# A minibinder against translation initiation factor IF-2

The target is translation initiation factor IF-2 from Chloroflexota, possibly a single domain of it.

Target sequence: MIDDVKQAARQLTEPEQEEVTLGRATVLQIFPHGRRERIAGVRVTSGLMRRNARMIVSRRGEELFEGAVSSMRHFDDNVREIATNYEGGIVLDGFHDYEEGDIITCYELRAVAAH

Starting binder: MSIREEVRRKIREFLEELKEGEEDEEEIKRKISEFLEELVREILAEYPGESENDILRAVYSIVVEVLEELGIDLDDEYIAMLRVMLWMIIRANR

Backbone model:
Amino acid sequence: MIDDVKQAARQLTEPEQEEVTLGRATVLQIFPHGRRERIAGVRVTSGLMRRNARMIVSRRGEELFEGAVSSMRHFDDNVREIATNYEGGIVLDGFHDYEEGDIITCYELRAVAAH
Amino acid sequence: MSIREEVRRKIREFLEELKEGEEDEEEIKRKISEFLEELVREILAEYPGESENDILRAVYSIVVEVLEELGIDLDDEYIAMLRVMLWMIIRANR
Repeated sequence: MIDDVKQAARQLTEPEQEEVTLGRATVLQIFPHGRRERIAGVRVTSGLMRRNARMIVSRRGEELFEGAVSSMRHFDDNVREIATNYEGGIVLDGFHDYEEGDIITCYELRAVAAH
Repeated sequence: MSIREEVRRKIREFLEELKEGEEDEEEIKRKISEFLEELVREILAEYPGESENDILRAVYSIVVEVLEELGIDLDDEYIAMLRVMLWMIIRANR
């Protein structure tokens, strides 16, 4: 009863957004980046990784982190996106405890039919 | 002469010549990147049995050592990203 009312109120007062998965990458190698930071050397396995999107790091099916990208590179270029079958270096804002085999999922929030 | 010594000599000759030029930091970085891509390609062609990780570590360490010896200051972000760039070059050419 109360839960039904709270759910209805949320739907009336919150803008509708959906998570759209853009791509997935696998961590293949980990590089030092200063004292505490690390760079994930990744291969994009599906879709694309986009610098201005959000990332989820998963390990053995468990989410470890969700957040923003600090840096994304392909070779010596700072890039906006990396497509399937390419490699790159990703630095995340606030997560550096990568392990080989970690999965980074790229997603963005999109508004549903705004008026 | 060992592979490491030969690679060091090539890197040192390049960086000495680069230091004597009157180029800004961004042009120096671009030239180092182009040189390293060609150098790694040559190493992989001449020594196809060498470990990829060993090549990466050796080239990176030599570059950093020679830059320091010659007093060539580059920003820390570029130095950190050299590892990633070398990793990608090696993977692209195996």

All structures and binding effects described here come from computation, not from measurement.

## Binder helix 4 around target F75

Trial 1 makes the swap M85→F in binder helix 4, where the methionine rests against target F75 and D76. Predicted affinity rises, and this variant becomes the parent, the design on which further swaps are made. The phenylalanine meets the same loop residues. Its flat, more rigid ring probably fits against target F75 better than the flexible methionine does.

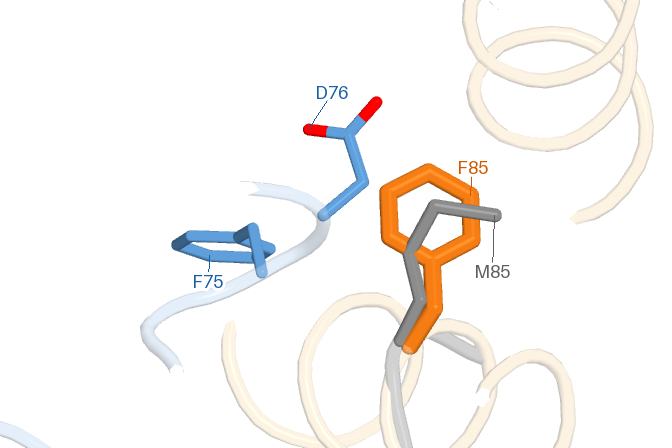
Binder M85→F beside target F75 and D76, with the old side chain in gray, the new one in orange and target residues in blue. Each close-up shows one of several predicted models, with close polar atoms joined by dashes; the text counts only contacts that most of the models share.

Trial 2 moves a turn along the helix to M88→N. The methionine lies against target H74, F75, E87 and G88, where a loop meets a strand. Predicted affinity falls sharply, and the parent keeps M88. The variant cannot be placed reliably on the target, so its contacts are unknown. A short, polar amide is likely a poor filler for the space that methionine occupies.

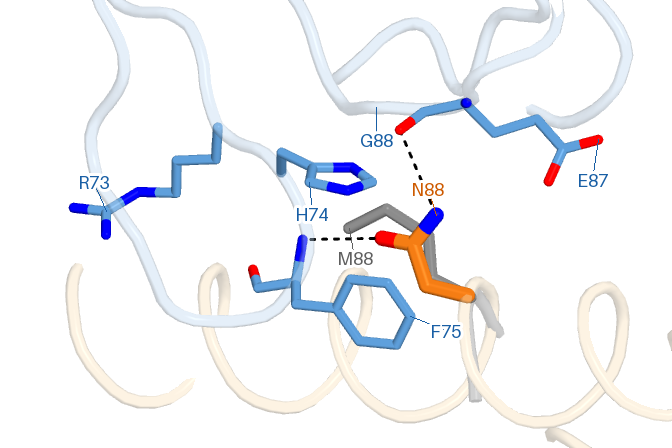
Binder M88→N with target R73, H74, F75, E87 and G88.

Trial 3, I89→K, replaces a binder isoleucine that leans on target F75. The modelled interaction gets much weaker, and the swap is dropped. Lysine still reaches target F75, as binder A92 now does too. However, binder S33 loses its hydrogen bond to target D76, and binder R83 and M88 lose their packing with target P32 and E87, respectively. A charge beside the aromatic ring may shift how the whole binder sits.

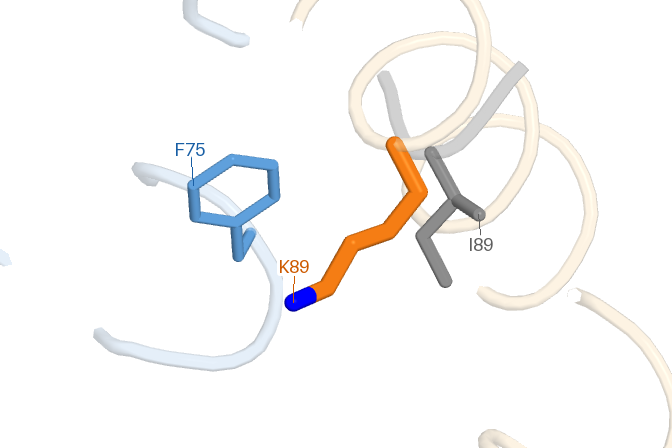
Binder I89→K next to target F75.

## Target Q29, F31 and the F75 loop

In trial 4, L56→S changes a leucine in binder helix 3 that only grazes target Q29 and F31. Predicted affinity is lower, so L56 stays. Serine makes no consistent contact with the target. So little direct contact is lost that the leucine may matter mainly as nonpolar support for the binder's own structure.

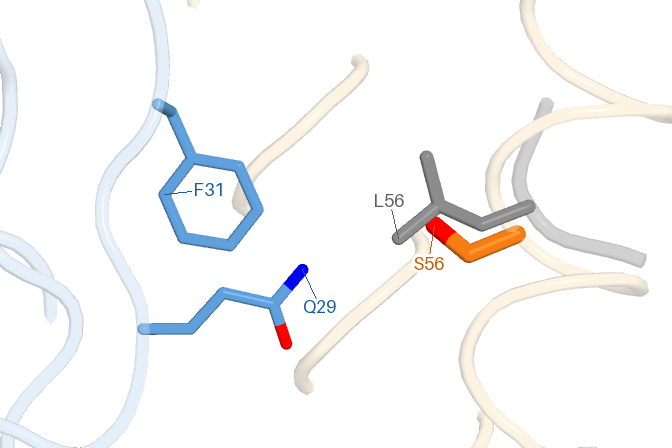
Binder L56→S with target Q29 and F31.

Trial 5 tests W87→Q in binder helix 4. The tryptophan spreads across target L28, Q29, F31, G41, V42 and E87, and forms a hydrogen bond with Q29. The variant is far inferior by the score and is set aside. The binder adopts a different pose, with its Q87 just brushing the target stretch from R73 to D77. Glutamine can form hydrogen bonds but lacks the broad indole face, which probably anchors the helix on these strands.

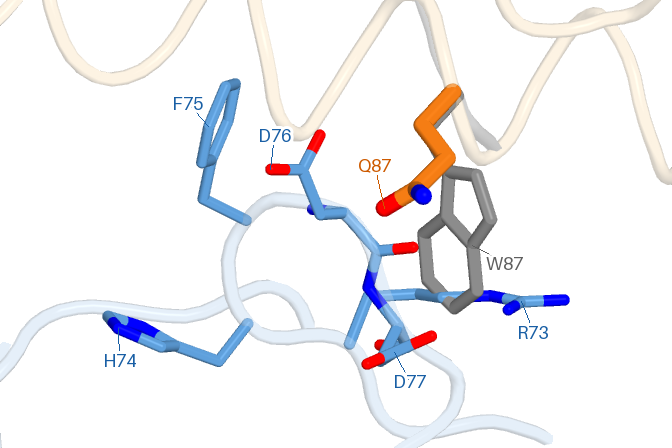
Binder W87→Q with target R73 through D77, the old binder superimposed on the new pose.

Trial 6 is I89→W, which puts a large aromatic group where the binder's isoleucine meets target F75. Predicted affinity falls a long way, leaving the parent as it was. Tryptophan keeps the contact with target F75, but neighbouring binder M88 no longer packs against target E87. The added bulk plausibly pushes this part of the helix out of position.

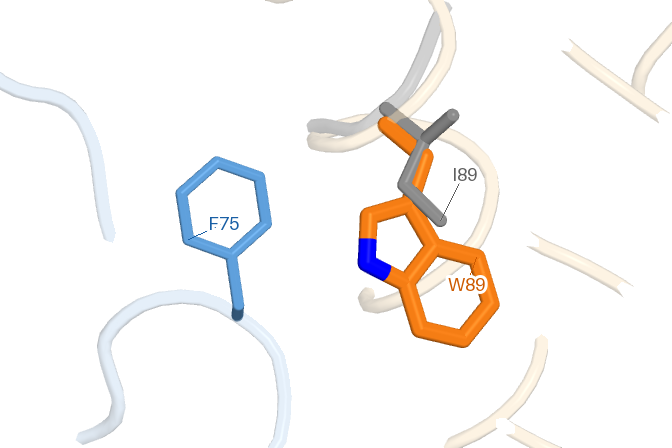
Binder I89→W next to target F75.

## Side chains along binder helices 3 and 4

Trial 7 reverses a charge with E77→K. In the parent, this helix 4 glutamate forms a hydrogen bond with target H33. Predicted affinity is much lower, and E77 is retained. The lysine finds no lasting partner on the target. It cannot accept a hydrogen bond from histidine, and its positive charge may also be unwelcome near target R73.

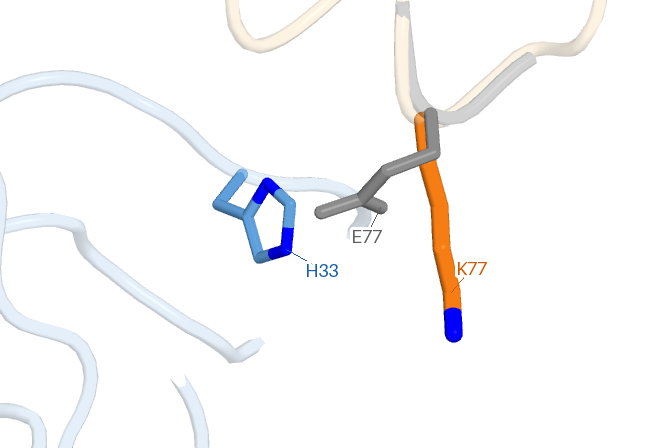
Binder E77→K with target H33.

Trial 8, R91→A, trims a binder arginine that lies against target E87 and forms a salt bridge with it, while also sitting near the like charge of target R43. The modelled interaction gets far weaker, so the arginine remains. No dependable pose emerges for the variant. The salt bridge and packing seem to be worth more than any relief from repulsion.

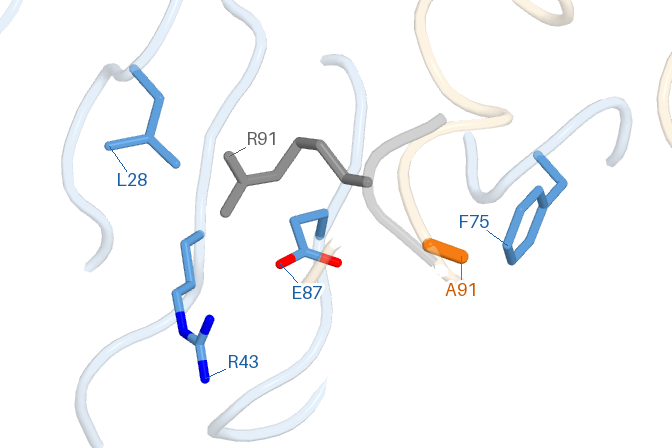
Binder R91→A, overlaid on the parent's pose, with target L28, R43, F75 and E87.

Trial 9 applies L56→T to the binder leucine at the fringe of target Q29 and F31. This variant is inferior by the score and is not kept. Like serine, threonine has no persistent target contact. Both are shorter and more polar than leucine and less inclined to form a helix, any of which could underlie the loss.

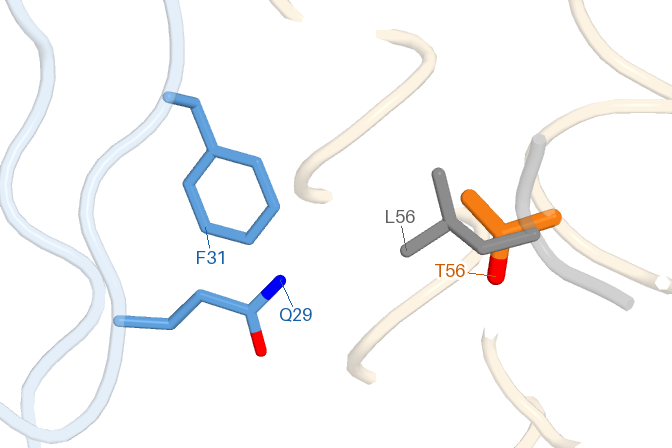
Binder L56→T with target Q29 and F31.

In trial 10, I89→A cuts the binder isoleucine on target F75 back to a methyl group. Predicted affinity is essentially unchanged, and the parent keeps I89. Alanine only skims the target ring. Close packing here therefore seems to contribute little, which suggests that lysine and tryptophan are penalized for the charge or bulk they bring.

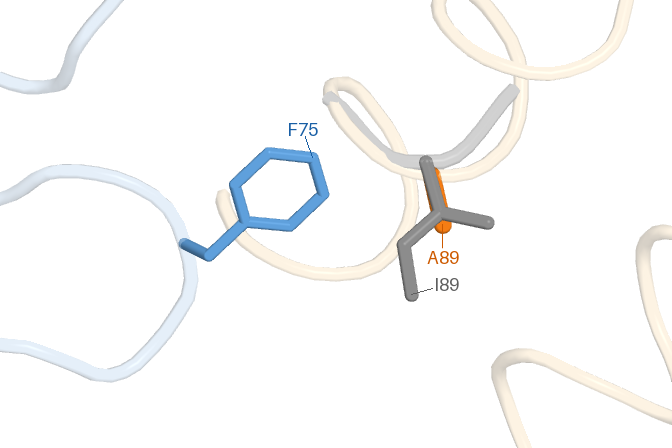
Binder I89→A next to target F75.

## The hydrogen bonds to target H33 and D76

Trial 11, E77→Q, replaces the binder carboxylate bonded to target H33 with a neutral amide of similar size. Predicted affinity falls steeply, and the swap is discarded. Glutamine lacks the bond to target H33 and makes only faint contact with target R73, while binder M88 loses its packing with target E87. Since the two side chains are so alike in shape, the charged acceptor is probably what counts.

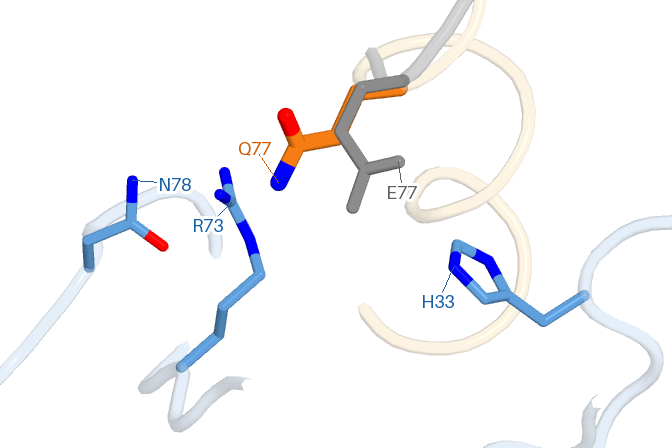
Binder E77→Q with target H33, R73 and N78.

Trial 12 exchanges the same partner of target H33 for a short hydroxyl side chain, E77→T. The modelled interaction gets weaker, and the glutamate again stays. Threonine remains in marginal contact with target H33, without the hydrogen bond. Every replacement tried here loses that bond, a likely common cause, though the contacts do not explain why threonine costs less than glutamine or lysine.

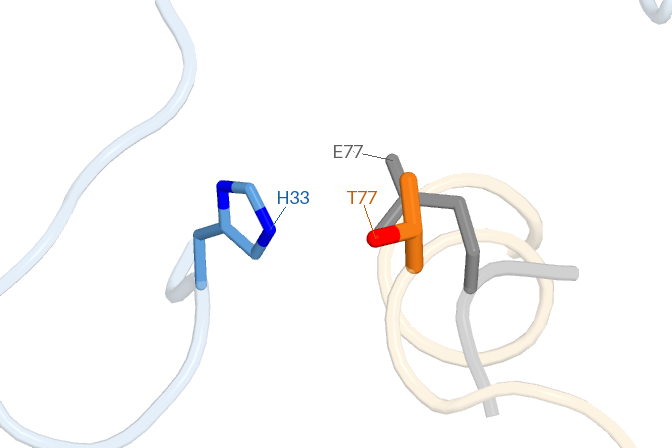
Binder E77→T with target H33.

Trial 13 turns to binder helix 2 with S33→H. The serine sits against target D76 and forms a hydrogen bond with it. Predicted affinity is lower, so S33 is kept. Histidine preserves both interactions, and binder A92 gains contact with target F75, but binder M88 loses its packing with target E87. Making room for the ring may alter the seating of helix 4.

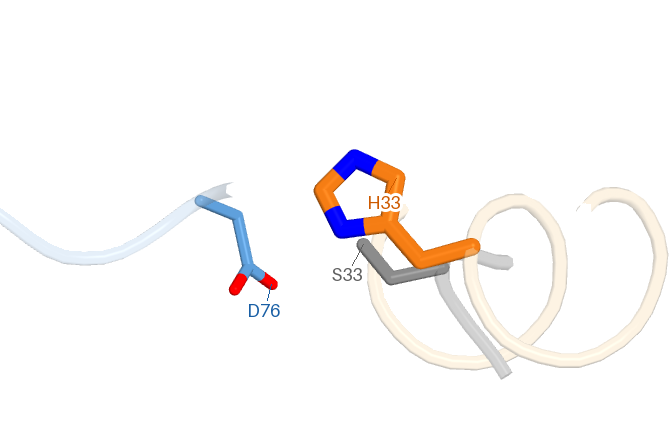
Binder S33→H beside target D76.

## Charged binder positions near target F75 and E87

Trial 14 makes the swap E37→R in binder helix 2, at a glutamate with no regular target contact. The variant is superior by the score and becomes the parent, now carrying R37 and F85. The arginine only grazes target F75, which hardly explains the gain. One possibility is that a positive charge suits the neighbourhood of acidic target D76 and D77 better than a negative one.

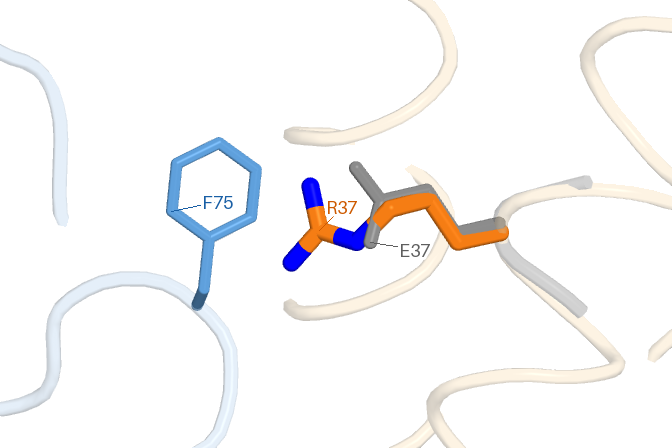
Binder E37→R with target F75.

In trial 15, R91→Y replaces the binder arginine that packs against target E87 and pairs with its charge. Predicted affinity is far lower than the new parent's, and the swap is not carried forward. The pose is too uncertain for contacts to be read. Both small alanine and large tyrosine are costly here, pointing to a need for the salt bridge that bulk alone cannot meet.

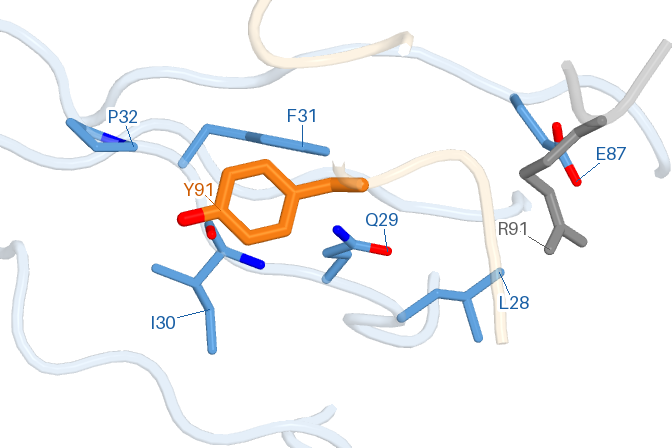
Binder R91→Y, overlaid on the parent's pose, with target L28 through P32 and E87.

## The target's strands and adjoining loop

Trial 16 introduces M81→F in binder helix 4, where the methionine touches target I39 and R73. The modelled interaction gets stronger, and F81 joins R37 and F85 in the parent. The ring keeps those contacts and also reaches target S71, G89 and V91. It likely fills a shallow hollow over the glycine, which has no side chain, with the target's isoleucine and valine as nonpolar walls.

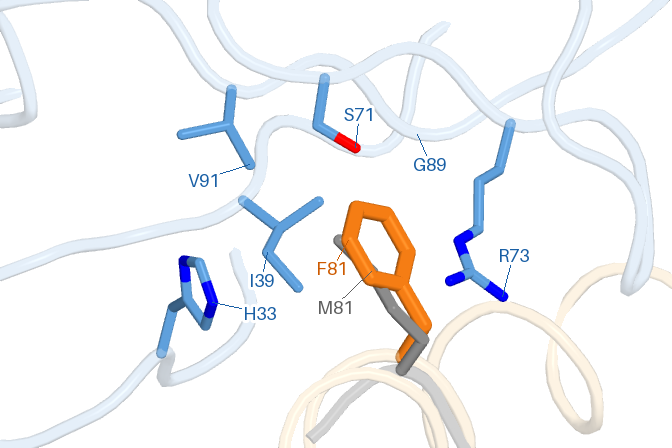
Binder M81→F with target H33, I39, S71, R73, G89 and V91.

Trial 17, N53→D, adds a negative charge in binder helix 3, where the asparagine lightly touches target Q29. Predicted affinity holds about level, and N53 stays. Aspartate makes the same glancing contact, so the position is probably too peripheral for this change to matter.

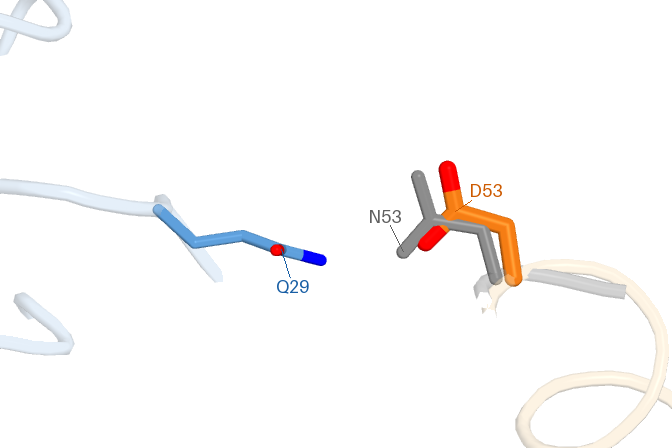
Binder N53→D with target Q29.

Trial 18 uses I89→V to shorten the binder side chain on target F75 by one carbon. Variant and parent are comparable by the score, and the parent is unchanged. Valine still rests on target F75, and binder R37 now packs against that ring too. Together with alanine, this suggests that the position tolerates nonpolar side chains no larger than isoleucine.

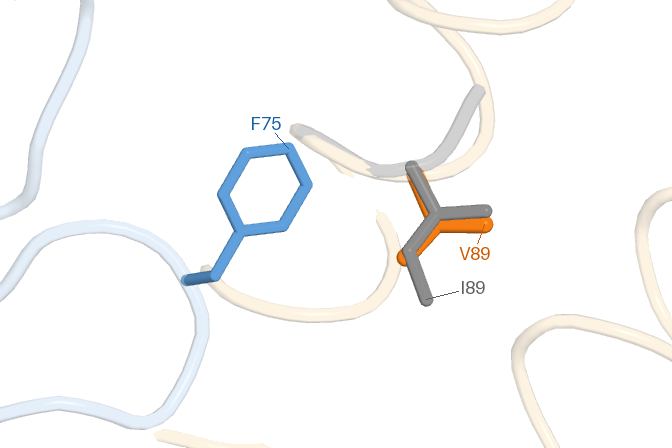
Binder I89→V next to target F75.

Trial 19 is F81→L, at the binder ring that covers target I39, S71, R73, G89 and V91. Predicted affinity falls markedly, and F81 is retained. Of those target residues, leucine packs only against R73. Hydrophobicity alone appears insufficient: leucine seems to lack the reach that lets both methionine and phenylalanine meet target I39.

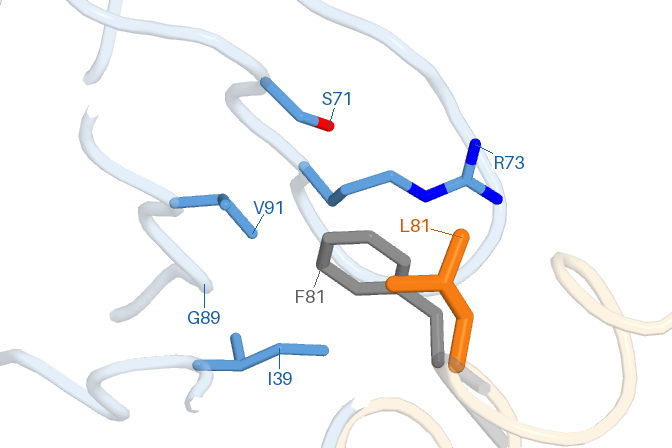
Binder F81→L with target I39, S71, R73, G89 and V91.

## The whole interface

The best design overall is the one from trial 16, carrying E37→R, M81→F and M85→F. Its predicted affinity is much higher than that of the starting binder, and its interface is modelled with confidence.

Final binder: MSIREEVRRKIREFLEELKEGEEDEEEIKRKISEFLRELVREILAEYPGESENDILRAVYSIVVEVLEELGIDLDDEYIAFLRVFLWMIIRANR

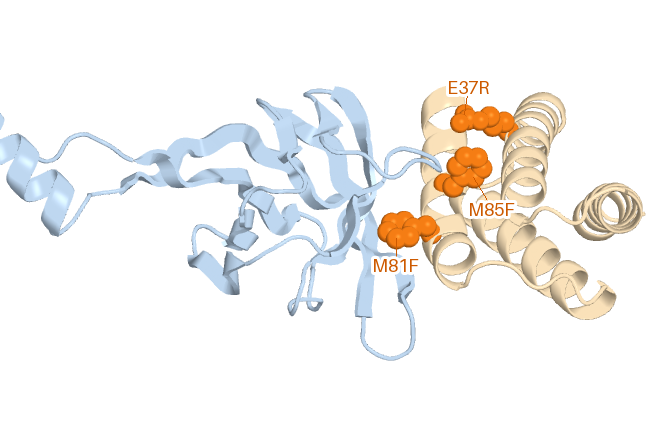
The final complex, with the target in pale blue, the binder in pale orange and the side chains changed by E37→R, M81→F and M85→F as orange spheres.

The predictions favor a binder that lays large nonpolar side chains from helix 4 across the target's strands and F75 loop. They prefer phenylalanine at binder position 81, over target I39, G89 and V91, and at 85, against target F75. They also favor keeping binder W87 across target L28, Q29 and F31, and binder M88 between loop and strand.

Around this core, the predictions favor binder E77 for its hydrogen bonds to target H33 and, in the final model, S71, along with binder R91 for its salt bridge to target E87. Elsewhere on the binder, they prefer small serine over histidine at 33, arginine over glutamate at 37, and leucine over small polar residues at 56. Binder position 53 accepts asparagine or aspartate, and 89 accepts isoleucine, valine or alanine.

By these predictions, the binder changes to avoid are polar amides at 87 or 88, leucine at 81, loss of the acid at 77 or the base at 91, and lysine or tryptophan at 89.